Mutating an antibody Fv against the putative acetyltransferase SACOL2570

The target was the bacterial putative acetyltransferase SACOL2570, with this sequence: MYLLAYIREYAWVGAGATILPGVCIGRHAIVGAGSVVTKDVPDYAVAVGNPAKVIKMLDKEKFQED

The starting Fv, with its heavy chain (HC) and light chain (LC) each numbered sequentially, was: VH: QVQLVQSGAEVKKPGASVKVSCKASGYIELAYFMTWVRQAPGQGLEWMGWIFQGYDETNYAQRLQGRVTMTTDTSTSTAYMELRSLRSDDTAVYYCAREDFLNSEDSGSGLDPWGQGTLVTVSS VL: DIQMTQSPSSLSASVGDRVTITCRASQSILDQLNWYQQKPGKAPKLLISAASGLGSGVPSRFSGSGSGTDFTLTISSLQPDDFATYYCQQGLYDPVTFGQGTKLEIK

Modelled complex:
Amino acid sequence: MYLLAYIREYAWVGAGATILPGVCIGRHAIVGAGSVVTKDVPDYAVAVGNPAKVIKMLDKEKFQED
Amino acid sequence: QVQLVQSGAEVKKPGASVKVSCKASGYIELAYFMTWVRQAPGQGLEWMGWIFQGYDETNYAQRLQGRVTMTTDTSTSTAYMELRSLRSDDTAVYYCAREDFLNSEDSGSGLDPWGQGTLVTVSS
Amino acid sequence: DIQMTQSPSSLSASVGDRVTITCRASQSILDQLNWYQQKPGKAPKLLISAASGLGSGVPSRFSGSGSGTDFTLTISSLQPDDFATYYCQQGLYDPVTFGQGTKLEIK
């Protein structure tokens, strides 16, 4: 059995981060360097650590360019 | 471990600009939040804004919008905060502080380390 | 904006006392509450991150607890070196906000 990790558009994933199978990194999300991501990271969230947790929510309205 | 060293104290007149530098030494992270906080004499801490160095996104405190610019220079590991149209109530110690993403101890989002502070005095 | 309210604003205590400082957020910030110590003429120093995570090199007499809106910093046995002003801070939502500070004086 194999699961894919998904990295949505405009996401930034720091050097040395580990993203477990089945995890989704949301749009405009930021994953800190060296983090271990064991759960989905919401759109516009900043997640860091091992296990990664959300530490900041970015302002969606700064990214509204249709 | 990272150390932040800020530029020296400045004395300015109302209407002038000041640009404070914050040089990182030690391990250099490719992406980080550099946060700027100021403290007027005898007062609490006031967030000014942050810059995310990874893709140069910024967010500024609303009362400073239009007067502040935060930038980074990766070739020198230096962050800058420029405050324009200075007023006497901008007199404060200005701090830079960042979050270290390389610590795997799951210590969270706290600001560590801080620069030593830069006193900016605005007087007529 | 999230208002951070500390209590008390100032406190006098004796060496060896157990000291408790509280911080209340105007809305939930999950566990994303940080505590800082600041001594006169110096930059703030991180004590506690994410409500309960002890900062590097911070003595074990410091501890933090809470989640949601109500948070507590505890010093289990006050030492002379603990004279300082203490600030809580949230950065989960911009604007980043600090409590107004608690000045701790040692009798």

All structures and binding changes described here were computational predictions, not laboratory measurements.

The first mutant carried HC F52->N, and its predicted binding underperformed that of the starting design. The phenylalanine in CDR-H2 had rested against target W12 and I30, whereas the mutant could not be placed on the target with confidence. A small polar amide was probably a poor partner for these hydrophobic side chains. The starting design remained the running best.

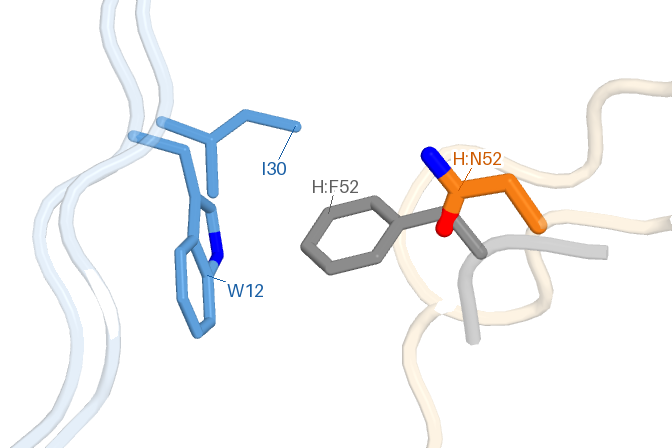
HC F52->N beside target W12 and I30, with the old side chain in gray, the new one in orange and the target residues in blue. Dashes in these pictures mark polar contacts in a single prediction; some don't hold up in repeat predictions, and the text doesn't count them.

Together, HC F52->M and LC L92->D rendered the binder far less potent in predicted binding. HC F52 had touched target W12 and I30, while LC L92, in CDR-L3, had lain against target K56 and formed a backbone hydrogen bond with M57. No reliable pose emerged for the mutant. Burying a charge in place of leucine may have been costly, but the effects of the two mutations could not be separated.

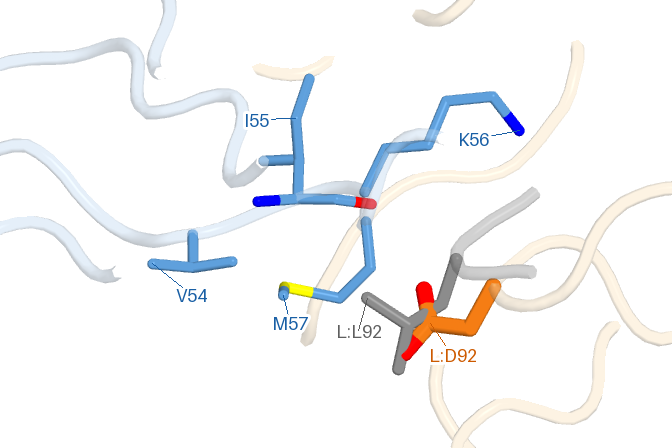
LC L92->D with target V54, I55, K56 and M57.

For HC N59->W with LC G91->Y, predicted affinity went down. The CDR-H2 asparagine had hydrogen-bonded to target K62, and the backbone of the CDR-L3 glycine to target K56. Large aromatic side chains might have crowded these sites, although the mutant's placement was too uncertain to show this. Neither mutation was kept.

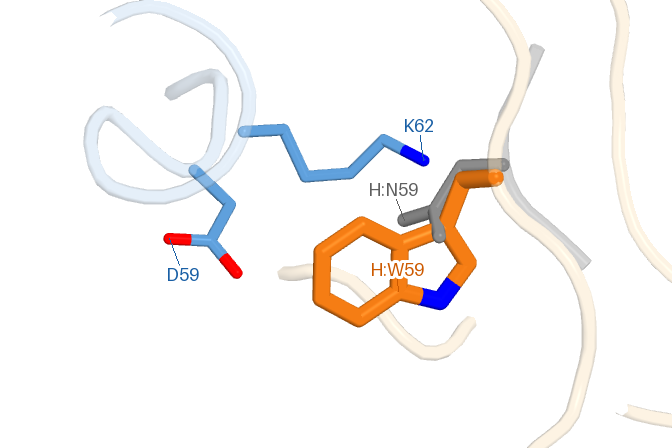
HC N59->W with target D59 and K62.

Swapping in HC E57->R and HC F101->L left the Fv a stronger predicted binder, and this mutant became the running best. In CDR-H2, arginine lay against target F63 as glutamate had. In CDR-H3, phenylalanine had contacted target G32 and V48, whereas leucine met V46 and V48 and made a backbone hydrogen bond with A33. HC N103 also gained hydrogen bonds to the backbone of target A33 and G34, and HC F33 reached target L58. The smaller leucine may have let the loop settle closer, but neither mutation was tested alone.

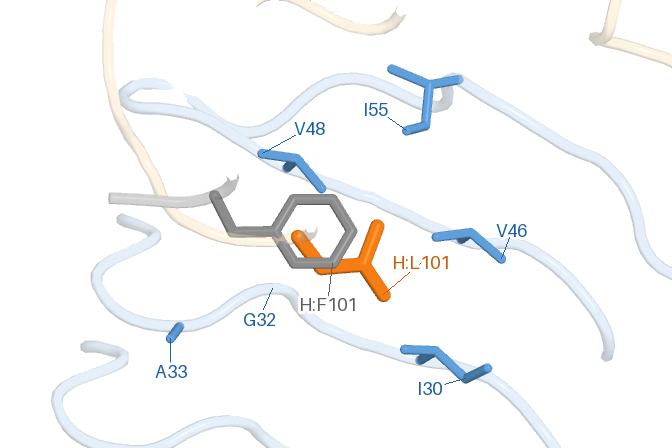
HC F101->L with target I30, G32, A33, V46, V48 and I55.

When the binder took on HC F52->Y and HC S109->V, its modelled engagement with the target was preserved. Tyrosine kept the contacts with target W12 and I30, suggesting that there was room for a hydroxyl on the ring. In CDR-H3, valine touched target V48 as well as I55, which serine had already reached. The added hydrophobic contact brought no evident benefit, and the pair was set aside.

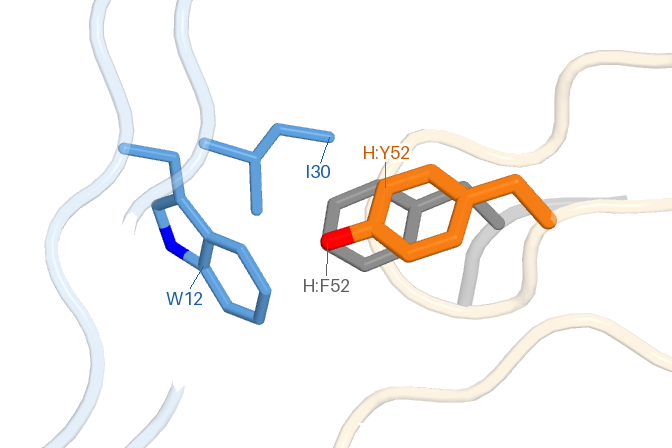
HC F52->Y with target W12 and I30.

The predicted binding of the HC N59->D, HC S109->Y mutant paralleled that of the running best, which stayed in place. Where asparagine had simply leaned on target K62, aspartate added a salt bridge, but it also came near the target's own D59. Attraction and repulsion may have cancelled. At HC position 109, tyrosine traded contact with target I55 for V48.

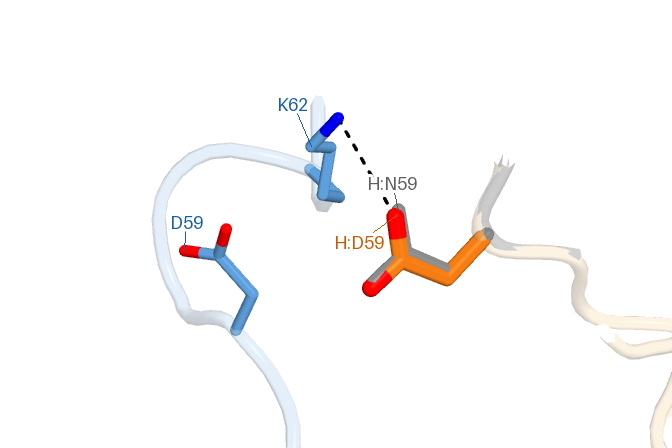
HC N59->D with target D59 and K62.

HC L101->V rendered the binder less potent in the prediction and was dropped. Valine still touched target V48, but lost leucine's contact with V46 and its backbone hydrogen bond with A33. Hydrophobicity alone seemed insufficient here: valine is shorter and branches next to the backbone, so it probably could not span the site as leucine had.

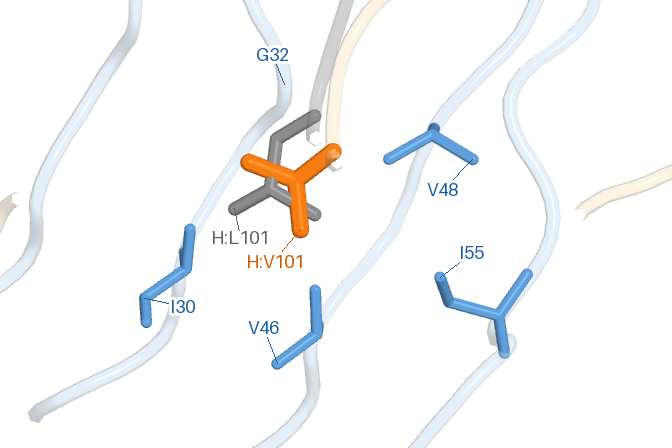
HC L101->V with target I30, G32, V46, V48 and I55.

With HC F33->D, computed affinity fell. The CDR-H1 ring had nestled among target V46, K56 and L58, while aspartate held no consistent contact. HC A31 also lost target W12, and HC L101 and N103 lost their backbone bonds with target A33, although HC S104 gained target G49. The ring probably both covered a nonpolar surface and helped seat the neighbouring loop. Phenylalanine was retained.

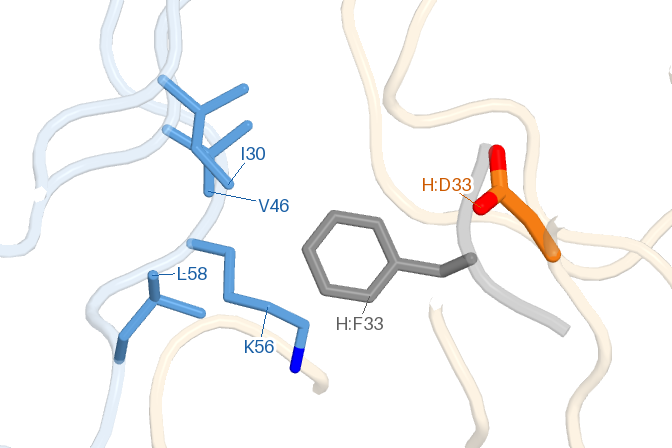
HC F33->D with target I30, V46, K56 and L58.

Swapping in HC T58->S left an about equally good predicted binder. In the running best this CDR-H2 threonine had no lasting contact with the target, and serine only grazed target K62. Removing a methyl group at the margin of the interface apparently mattered little, and the mutation was not carried forward.

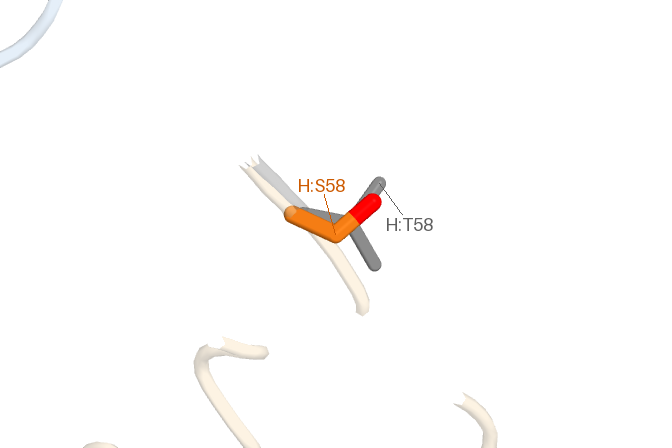
HC T58->S, with no target residue near enough to be drawn.

When the binder took on LC L92->N, its predicted engagement was impaired, so leucine stayed. The backbone hydrogen bond with target M57 survived, but leucine's contacts with target I55 and K56 disappeared. Because asparagine is similar in size but polar, this suggested that the position needed nonpolar surface in addition to its backbone bond.

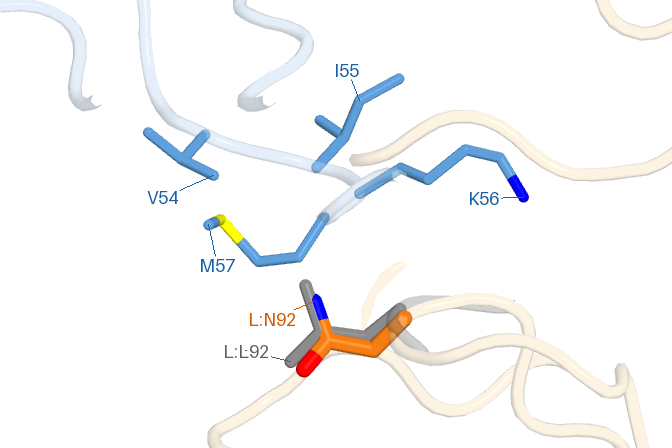
LC L92->N with target V54, I55, K56 and M57.

The HC G54->D, HC N59->S mutant roughly matched the running best in predicted binding and was not adopted. In CDR-H2, glycine had brushed target W12 and aspartate found no steady partner, while serine made fainter contact with target K62 than asparagine had. Elsewhere, target K56 switched its salt bridge from LC D94 to HC E99. Neither mutated position appeared to contribute much.

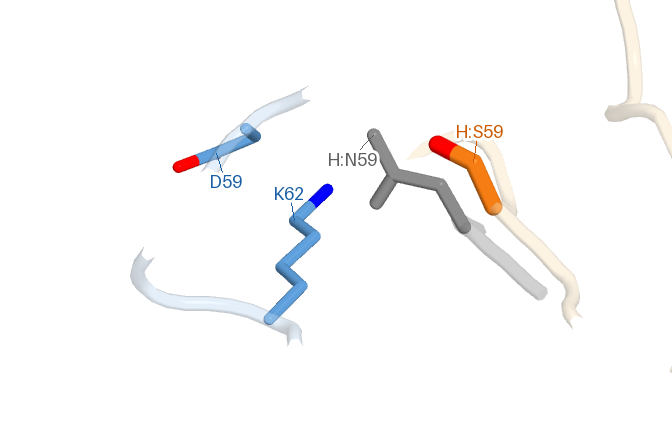
HC N59->S with target D59 and K62.

HC F52->I with LC Y93->H rendered the binder neither more nor less potent in the prediction. Isoleucine lost target W12 and only skimmed I30, while histidine in CDR-L3 kept tyrosine's contact with target M57. HC N59 gained a hydrogen bond to target K62, but HC F33, HC L101 and LC L92 lost target L58, V46 and I55, respectively. The contacts did not readily explain the unchanged outcome, though HC position 52 may have needed hydrophobic character more than a ring. The running best stood.

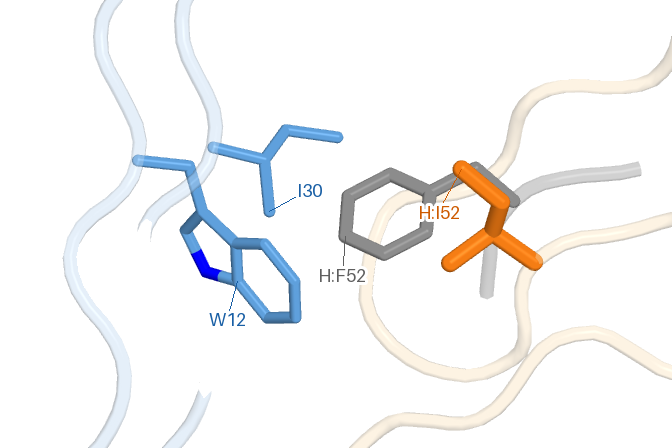
HC F52->I with target W12 and I30.

For HC N103->G with HC S109->G, both in CDR-H3, predicted affinity was flat. HC G103 kept the backbone bond with target A33 but gave up asparagine's hydrogen bond to G34 and its contacts with G34, S35 and G49. HC G109 scarcely reached target I55, which LC L92 also lost. Both side chains seemed dispensable, perhaps because polar contacts often do little more than replace bonds to water. The glycines were not kept.

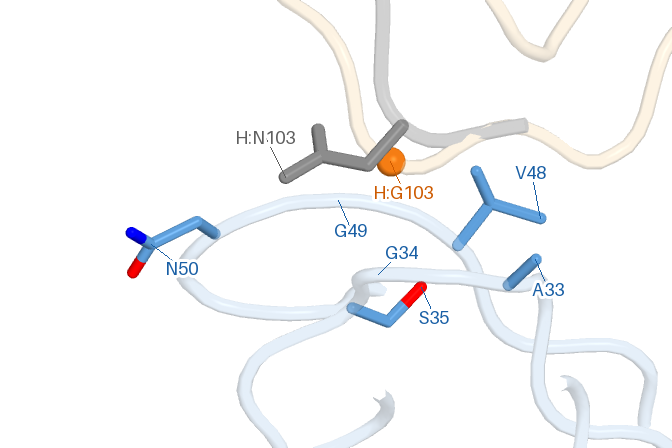
HC N103->G with target A33, G34, S35, V48, G49 and N50.

Swapping in HC Y55->E and LC Y93->F left the Fv about as good a modelled binder as before, and neither was retained. In CDR-H2, tyrosine had met target W12 and I30, whereas glutamate met only W12. LC F93 still lay against target M57, suggesting that the tyrosine hydroxyl there was unnecessary.

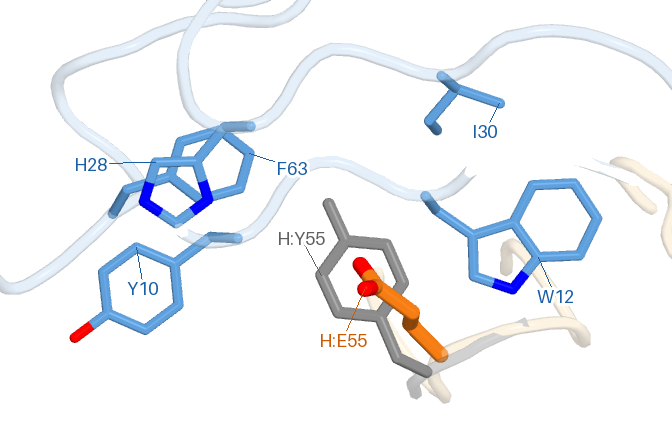
HC Y55->E with target Y10, W12, H28, I30 and F63.

When the binder took on LC L92->F, its predicted engagement was enhanced, making this the running best. Phenylalanine preserved the contacts with target I55 and K56 and the backbone bond with M57, and also pressed against V54 and M57. Contact with target K56 meanwhile passed from HC F33 to HC W50. The broad ring probably covered more of this target strand, consistent with the poorer showing of asparagine and of the mutant containing aspartate here.

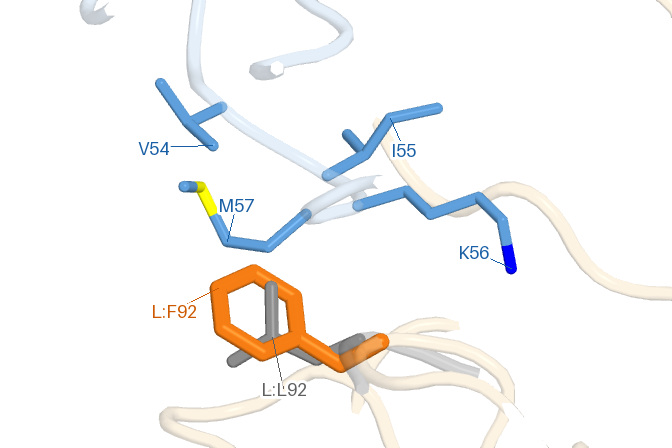
LC L92->F with target V54, I55, K56 and M57.

The HC E99->L, HC L102->Q mutant outperformed the running best in predicted binding, and both CDR-H3 mutations were carried forward. Glutamate had only grazed target I55, whereas leucine settled against it, and HC F33 regained target K56. At HC position 102, old and new residues alike made only glancing contact with target A33 and V48. Replacing a charge beside an isoleucine with a hydrophobic group was a plausible explanation, but the glutamine could also have contributed.

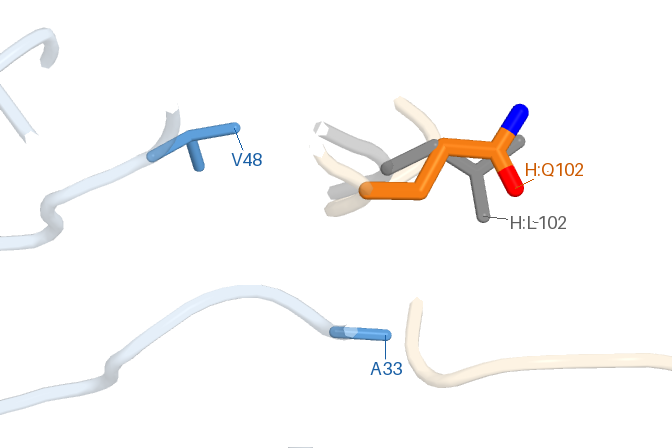
HC L102->Q with target A33 and V48.

HC Y32->N with HC Y55->I made no clear difference to predicted potency, and the pair was not kept. HC position 32, in CDR-H1, had no stable target contact before or after. HC Y55 by now only brushed target H28, and isoleucine instead rested on W12, while HC L99 lost target I55. The gain and loss may have offset each other.

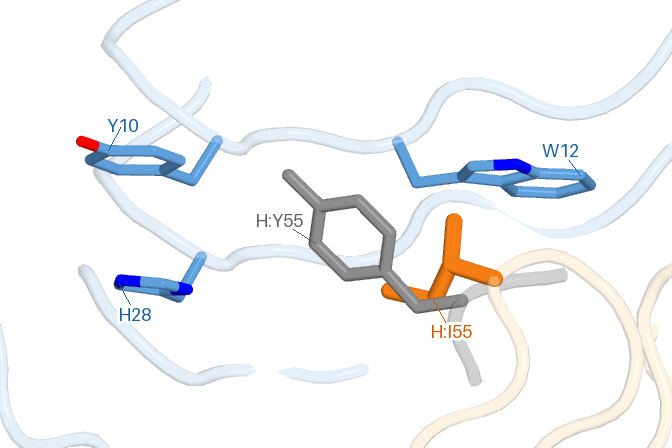
HC Y55->I with target Y10, W12 and H28.

The overall best design carried HC E57->R, HC E99->L, HC F101->L, HC L102->Q and LC L92->F. Its predicted binding was far better than that of the start, although its interface was modelled with only moderate confidence. Its sequence was: VH: QVQLVQSGAEVKKPGASVKVSCKASGYIELAYFMTWVRQAPGQGLEWMGWIFQGYDRTNYAQRLQGRVTMTTDTSTSTAYMELRSLRSDDTAVYYCARLDLQNSEDSGSGLDPWGQGTLVTVSS VL: DIQMTQSPSSLSASVGDRVTITCRASQSILDQLNWYQQKPGKAPKLLISAASGLGSGVPSRFSGSGSGTDFTLTISSLQPDDFATYYCQQGFYDPVTFGQGTKLEIK

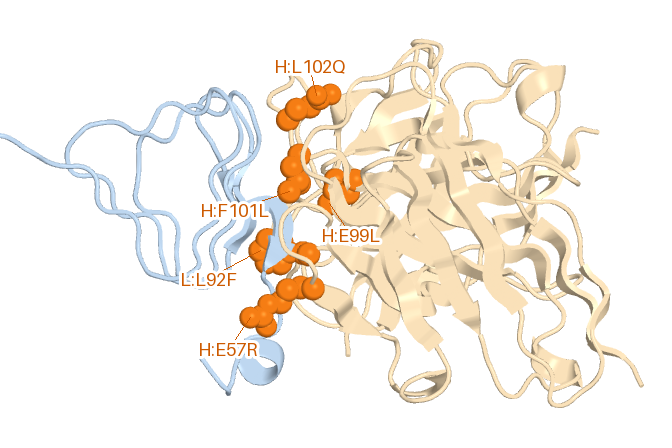
The whole final complex, with the target in pale blue, the binder in pale orange and the side chains that differ from the start as orange spheres.

Taken together, the predictions favored hydrophobic coverage of the target strands bearing V46, V48 and V54 through M57. Single mutations gave the clearest evidence: phenylalanine over aspartate at HC position 33, leucine over valine at HC position 101, and phenylalanine over leucine or asparagine at LC position 92. HC L99 against target I55 fitted this pattern, though it was tested only alongside HC Q102. Near target W12 and I30, HC position 52 accepted phenylalanine and, in paired mutants, tyrosine or isoleucine.

Polar contacts framed this core in the final model. HC L101 and N103 bonded to the backbone of target A33, and LC F92 to that of target M57, while LC D31 and D94 formed salt bridges with target K53 and K56, respectively. HC R57 reached target D66 and the backbone of K62, but its own contribution was never isolated. HC positions 55, 58, 103 and 109 and LC position 93 tolerated the mutations tried.

The predictions thus favored sizeable nonpolar side chains at HC positions 33, 52 and 101 and LC position 92. They argued against small polar or acidic residues at HC positions 33 and 52 and LC position 92, against shortening HC L101, and against placing bulky aromatics at HC position 59 and LC position 91 together.